# Tuning a nanobody against a fibronectin type-III domain-containing protein

The starting design was a 122-residue nanobody that lay along an exposed strand of its target, a fibronectin type-III domain-containing protein. All structures and outcomes here were computed, and none was measured in a lab.

Target sequence: MPAPDLEIVAGTTFGFEVTWEDGSGTQTPIDISGCAVRFQVRTGTDKLLVDCSTENGCIEVTDPATGIIAVQVKPEQTRGHYPSQWEGADYELRVYFPSGDVYSILRGRAKLLRGAIHD

Starting nanobody, numbered sequentially rather than by an antibody scheme: QVQLVESGGGSVQAGGSLRLSCAASGSTYSPYNMGWYRQAPGKQRELVAAIFDNGSADYADFVKGRFTISRDNAKNTVYLQMNSLKPEDTAVYYCKAIYIEVGSSIHLYNYWGQGTQVTVSS

Here is the predicted structure of the unmutated complex.
Amino acid sequence: MPAPDLEIVAGTTFGFEVTWEDGSGTQTPIDISGCAVRFQVRTGTDKLLVDCSTENGCIEVTDPATGIIAVQVKPEQTRGHYPSQWEGADYELRVYFPSGDVYSILRGRAKLLRGAIHD
Amino acid sequence: QVQLVESGGGSVQAGGSLRLSCAASGSTYSPYNMGWYRQAPGKQRELVAAIFDNGSADYADFVKGRFTISRDNAKNTVYLQMNSLKPEDTAVYYCKAIYIEVGSSIHLYNYWGQGTQVTVSS
């Protein structure tokens, strides 16, 4: 299946979970103990729009042995943004292993929506 | 069950070329990402190249300019054209496929091939 589009309403909490597993017969989670995780959204011109990581508290690995990665984009990361700023925007999720290995495990399109509420 | 079958490995002199192929089967879905990793004796498995379903490709720094990854989405097959081979390219090359399922969360599943030996003699 293709990676999902992420549609983020500006100034809101936006979250999603990713599980990462070995696809063998019993499906074994990838052990991400000690890993750092980073989620970014960038425009086609490489402008950074969202920066989430395990270090800044926007990403939680709640049970590293089960491979569950919870990403929560905070309201302040998108507050004041408007859809034209996000033209051609893509997201990426990377996992950084203690070994030094870095894996780009998920990429897709990101879109910004504005809600009816203007505060 | 998803199965990955590699082919095209073998022995070659330094400066030579090889073309690796890997075909994915056993799923009603196409792979989201396919790629090649390699492992020399006593070393950790490392990325060589990977390609997404949209044709976007990543290369490890050590292989840029010498190797080209491509895929045939109709056949769920990935290819690695390896040119200007060096003795340090000697390793077992593993095909990897990533499948994605989207439900209440996003599920990523890795599958690995059995590996194909590449040996480059000086």

The nanobody's CDR3 loop paired with the target like an extra strand, with Ile106, Leu108 and Asn110 making backbone hydrogen bonds along the target's Glu17 to Gly23 stretch. Their side chains covered target Pro4, Val18, Trp20, Ile105 and Leu106. Alongside, binder Tyr32, Phe52 and Asp58 gathered around target Arg107, while framework Tyr37 rested on target Tyr103.

Each new design was built from, and compared with, the best one so far, called the working design. Mutations were carried forward only when predicted affinity increased.

## Y29W, V102Y and N110F

Together, Y29W, V102Y and N110F decreased predicted affinity. Binder Trp29 still touched target Met1, and Tyr102 added a hydrogen bond to the backbone of target Pro2. Phe110 stayed against target Trp20 but could not hydrogen-bond to it as asparagine had. That loss may have outweighed the gains, though the mutations were not tested separately.

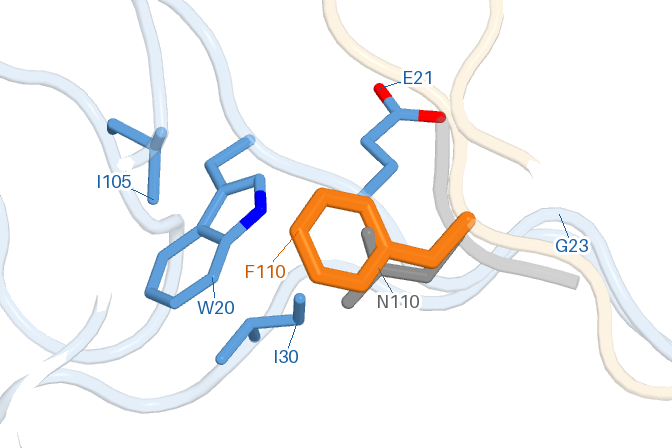
N110F near target Trp20, Glu21 and Gly23, with the old side chain gray, the new one orange and target residues blue. Each close-up shows one of several predicted models, with close polar atoms joined by dashes; a bond that most other predictions lack is treated as absent in the text.

## S30V, I100Y and H107Y

The design with S30V, I100Y and H107Y was predicted to bind far worse, and it could not be placed reliably on the target. Previously, Ser30 had grazed target Met1, Ile100 had rested on target Ala3, and His107 had hydrogen-bonded to target Thr19. The larger tyrosines may not have fitted, but without a dependable structure that remains a guess.

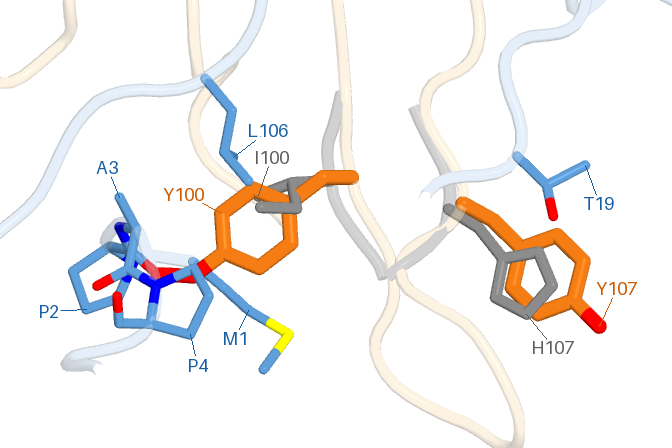
I100Y and H107Y, with target Met1 through Pro4 and Thr19.

## D58Y, Y109H and N110I

With D58Y, Y109H and N110I, predicted affinity decreased sharply, and no trustworthy binding arrangement emerged. Tyrosine could not reproduce Asp58's salt bridge to target Arg107, nor isoleucine Asn110's side-chain hydrogen bond to target Trp20. Either loss could have mattered, as could replacing Tyr109, which had lain against target Glu21, Gly23 and Gln27.

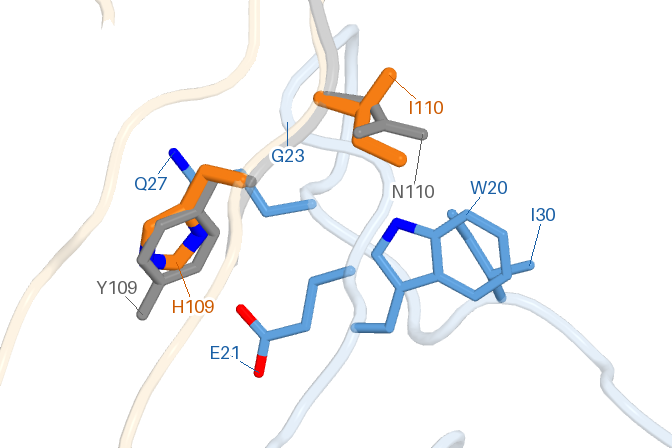
N110I and Y109H, with target Trp20, Glu21, Gly23 and Gln27.

## A57T and S105R

A57T and S105R increased predicted affinity, and both entered the working design. Binder Ser105 had simply touched target Glu17, whereas the longer, positively charged arginine also formed a salt bridge with it. Position 57 had no consistent target contact before or after, so the charge pair is the likelier explanation, although it was not isolated.

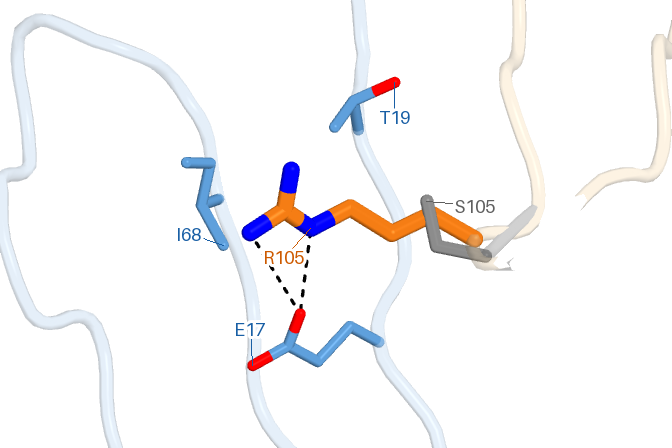
S105R beside target Glu17, Thr19 and Ile68.

## I100V and I106V

After I100V and I106V, the nanobody was predicted to bind worse. Each mutation trimmed a carbon from a hydrophobic side chain. Val100 only skimmed target Met1, Pro2 and Ala3, where isoleucine had sat snugly. Val106 kept the backbone pairing but no longer reached target Phe16. Looser packing plausibly accounted for the decline.

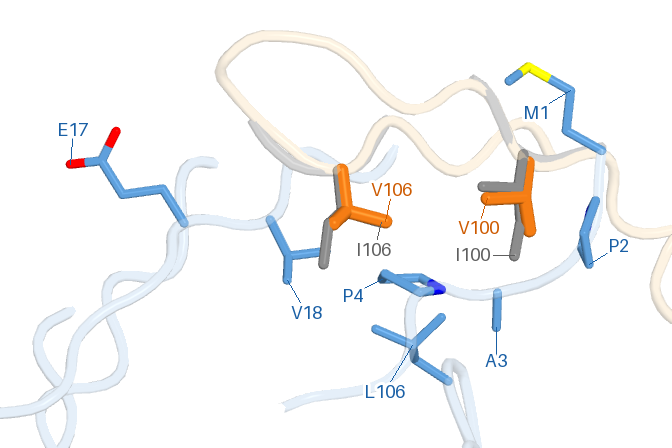
I106V and I100V near target Met1 through Pro4, Val18 and Leu106.

## N110D

On its own, N110D increased predicted affinity, and it was kept. Aspartate has nearly the shape of asparagine, and it preserved the hydrogen bond and packing with target Trp20, along with the backbone bonds to target Glu21 and Gly23. A carboxylate may accept tryptophan's hydrogen bond more strongly, but no new contact explained the gain.

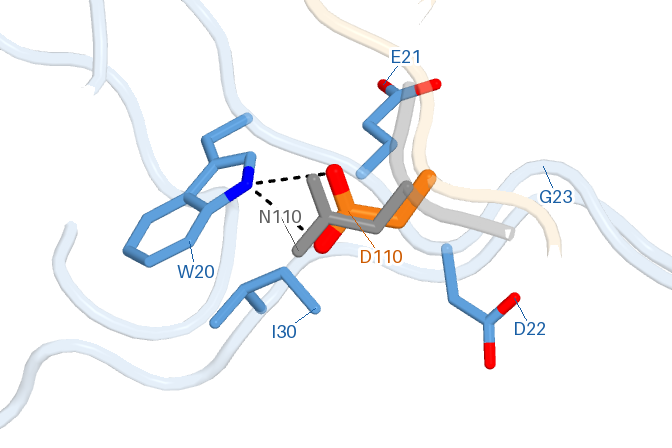
N110D among target Trp20, Glu21, Asp22, Gly23 and Ile30.

## S104R

S104R left predicted affinity essentially unchanged, so the binder kept Ser104. Neither side chain made a lasting contact with the target. Unlike its neighbor at position 105, this arginine apparently had no acidic partner within reach.

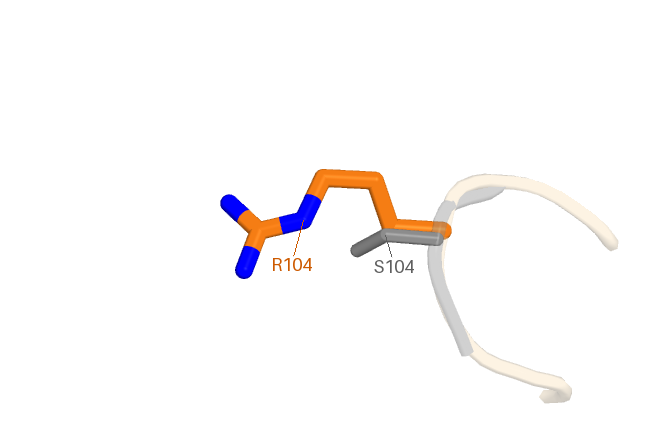
S104R, with no target residue close enough to draw.

## Y32W, F52K and R105A

Combining Y32W, F52K and R105A decreased predicted affinity. Binder Trp32 touched more of the target but lost tyrosine's hydrogen bond to the backbone of target Arg107. Lys52 put a positive charge beside that same arginine, and Ala105 gave up the salt bridge to target Glu17. Any of these could have hurt.

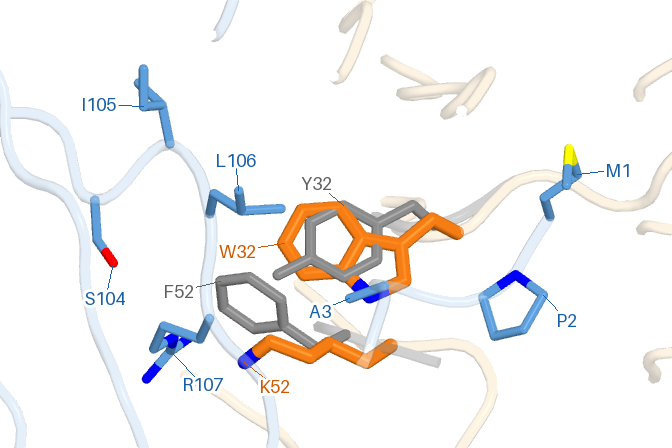
Y32W and F52K near target Pro2, Ala3 and Ser104 through Arg107.

## I100T, R105M and Y111D

I100T, R105M and Y111D brought a large decrease in predicted affinity. Thr100 traded packing against target Ala3 for a hydrogen bond to the backbone of target Met1. Met105 still touched target Glu17 but had no charge to pair with it, and Asp111 largely let go of target Gly23 and Ser24. The losses probably accumulated along CDR3.

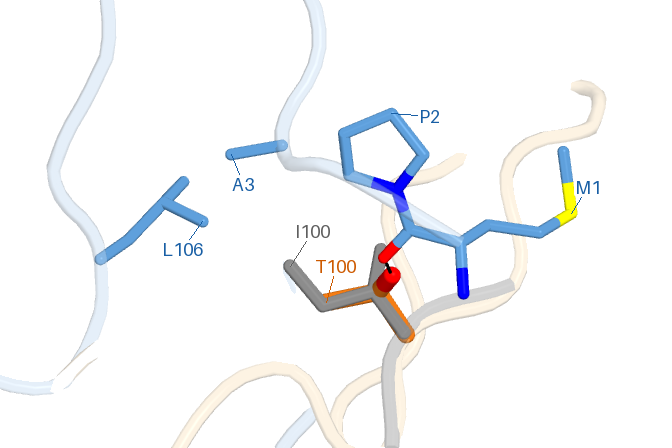
I100T beside target Met1, Pro2, Ala3 and Leu106.

## N33Y, F52W and N54S

Carrying N33Y, F52W and N54S, this design was predicted to bind better and became the working design. Phe52 had touched only target Arg107, while tryptophan's broader ring also covered target Ser104, Ile105 and Leu106. Binder Leu108 picked up contact with target Leu106 too. Positions 33 and 54 never settled against the target, making Trp52 the probable, though unproven, contributor.

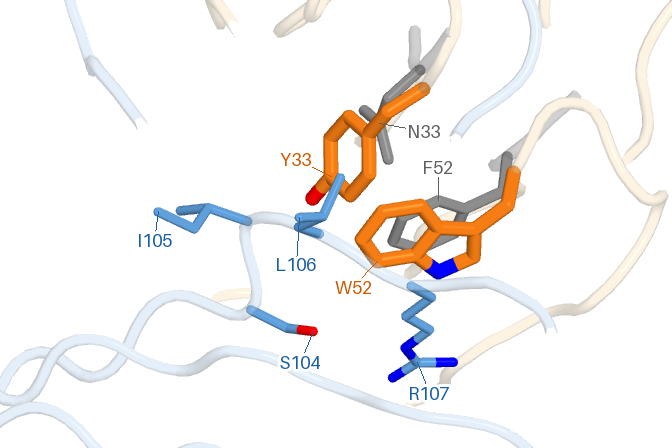
F52W and N33Y, with target Ser104 through Arg107.

## D58N, V102I and L108T

With D58N, V102I and L108T, predicted affinity decreased. Neutral Asn58 lost the salt bridge to target Arg107. The small, polar Thr108 held the backbone pairing but shed leucine's packing against target Val18, Trp20, Ile105 and Leu106, and binder Trp52 lost much of its reach. New contacts, including Ile102 against target Met1, apparently did not compensate.

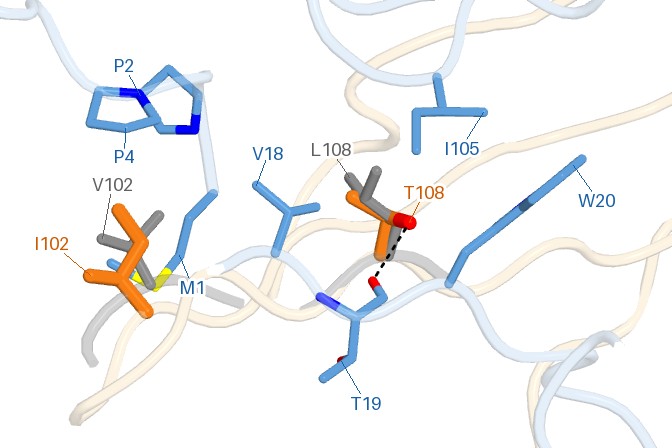
L108T and V102I near target Met1, Pro4, Val18, Thr19 and Trp20.

## Y32W, D110Q and Y111N

Y32W, D110Q and Y111N gave a design predicted to bind worse. Trp32 again lacked the hydrogen bond to target Arg107's backbone. The longer Gln110 still hydrogen-bonded to target Trp20 but no longer nestled against it, while Asn111 lost target Ser24 and bonded to the backbone of target Gly23. Binder Tyr37 and Trp52 also lost contacts, suggesting a wider shift in fit.

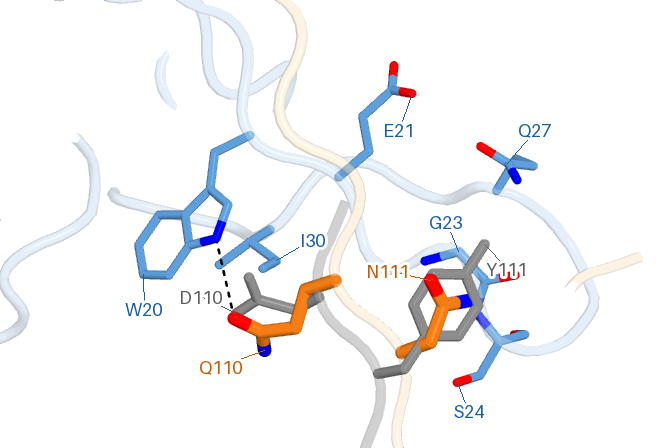
D110Q and Y111N beside target Trp20, Gly23, Ser24 and Ile30.

## D53W, I106V and Y109V

D53W, I106V and Y109V made little difference to predicted affinity and were not kept. Val106 lost touch with target Phe16 and Val18, while Trp53 settled onto target Met1 and Pro2, which aspartate had only brushed. Val109 retained target Glu21 and added Gln27. Gains and losses may have canceled, so this did not show that I106V was harmless.

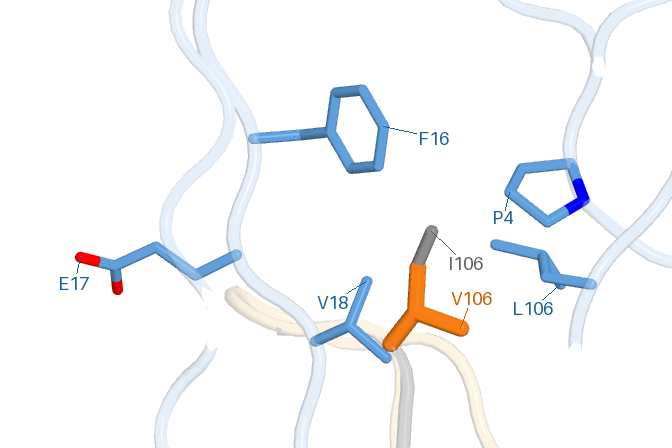
I106V among target Pro4, Phe16, Glu17, Val18 and Leu106.

## I106W and L108I

The I106W and L108I design was predicted to bind far worse. Trp106 reached additional target residues, Leu6 and Tyr91, and Ile108 kept leucine's partners, so local contacts did not explain the drop. Elsewhere, binder Trp52 lost target Ile105 and Leu106, and Ile100 lost target Met1. Extra bulk or altered branching may have disturbed how the nanobody sat.

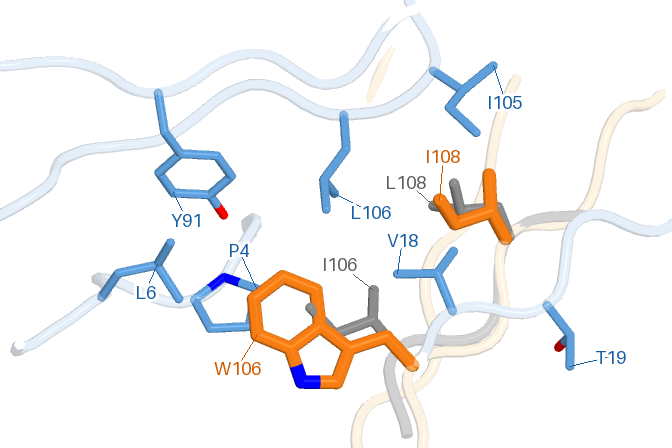
I106W and L108I near target Pro4, Leu6, Val18, Tyr91 and Leu106.

## S30V, Y33L and H107D

S30V, Y33L and H107D decreased predicted affinity. Val30 and Leu33 made only glancing contact with the target. Asp107 kept a hydrogen bond to target Thr19 but lacked the packing that histidine's ring had supplied. That loss is one possible cause, and an indirect effect of the CDR1 mutations is another.

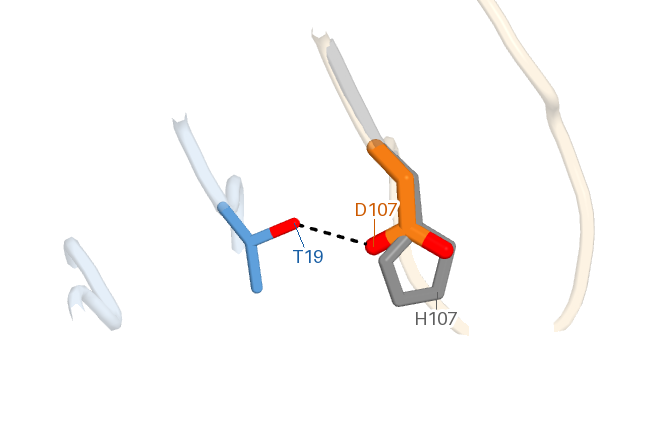
H107D beside target Thr19.

## R105L and Y111K

Following R105L and Y111K, predicted affinity decreased steeply. Leu105 touched target Glu17 without a salt bridge, whereas Lys111 kept tyrosine's contacts with target Gly23 and Ser24. Binder Trp52 also slipped off target Ile105 and Leu106. Every replacement of Arg105 accompanied a decline, which suggests its charge mattered, though other mutations always came along.

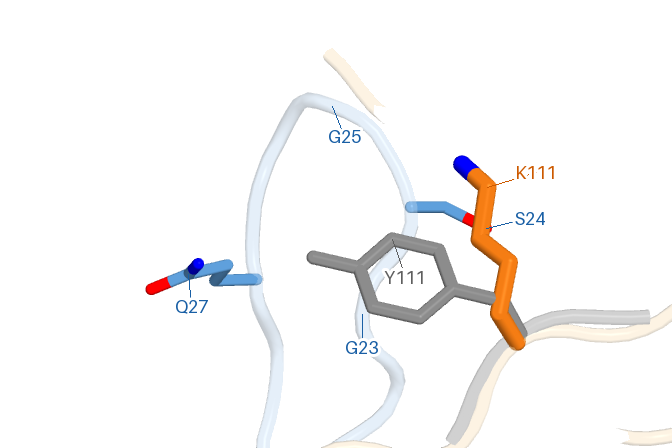
Y111K near target Gly23, Ser24, Gly25 and Gln27.

## The final design: N33Y, F52W, N54S, A57T, S105R and N110D

The best design carried these six mutations. It was predicted to bind far better than the starting nanobody, with a confidently modelled interface.

Final sequence: QVQLVESGGGSVQAGGSLRLSCAASGSTYSPYYMGWYRQAPGKQRELVAAIWDSGSTDYADFVKGRFTISRDNAKNTVYLQMNSLKPEDTAVYYCKAIYIEVGSRIHLYDYWGQGTQVTVSS

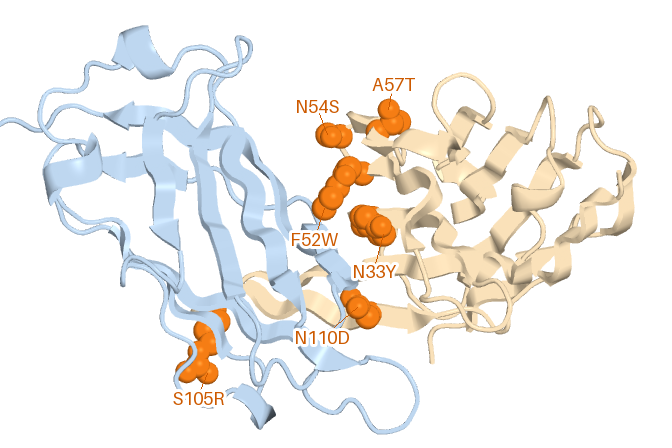
The final complex, with the target pale blue, the binder pale orange and the mutated side chains as orange spheres.

## What this target wants from a binder

The predictions favored a CDR3 that paired with the target's backbone from Glu17 to Gly23 and laid medium-sized hydrophobic side chains, Ile106 and Leu108, over the patch around target Val18. At one end, they favored a positive binder Arg105 facing target Glu17. At the other, they favored a short hydrogen-bond acceptor against target Trp20, where N110D was the only gain traced to a single mutation. Binder Ile100, His107 and Tyr111 supplied the surrounding packing.

Around target Arg107, the preferred binder residues were Tyr32 for its hydrogen bond, Trp52 for its broad ring and Asp58 for its negative charge.

The predictions argued against breaking either salt bridge, placing a positive charge beside target Arg107, making binder positions 100 or 108 polar, or putting large aromatics at 100, 106 or 110. Those warnings were inferred from combined mutations, and several of those designs showed that a side chain could touch more of the target while predicted affinity decreased.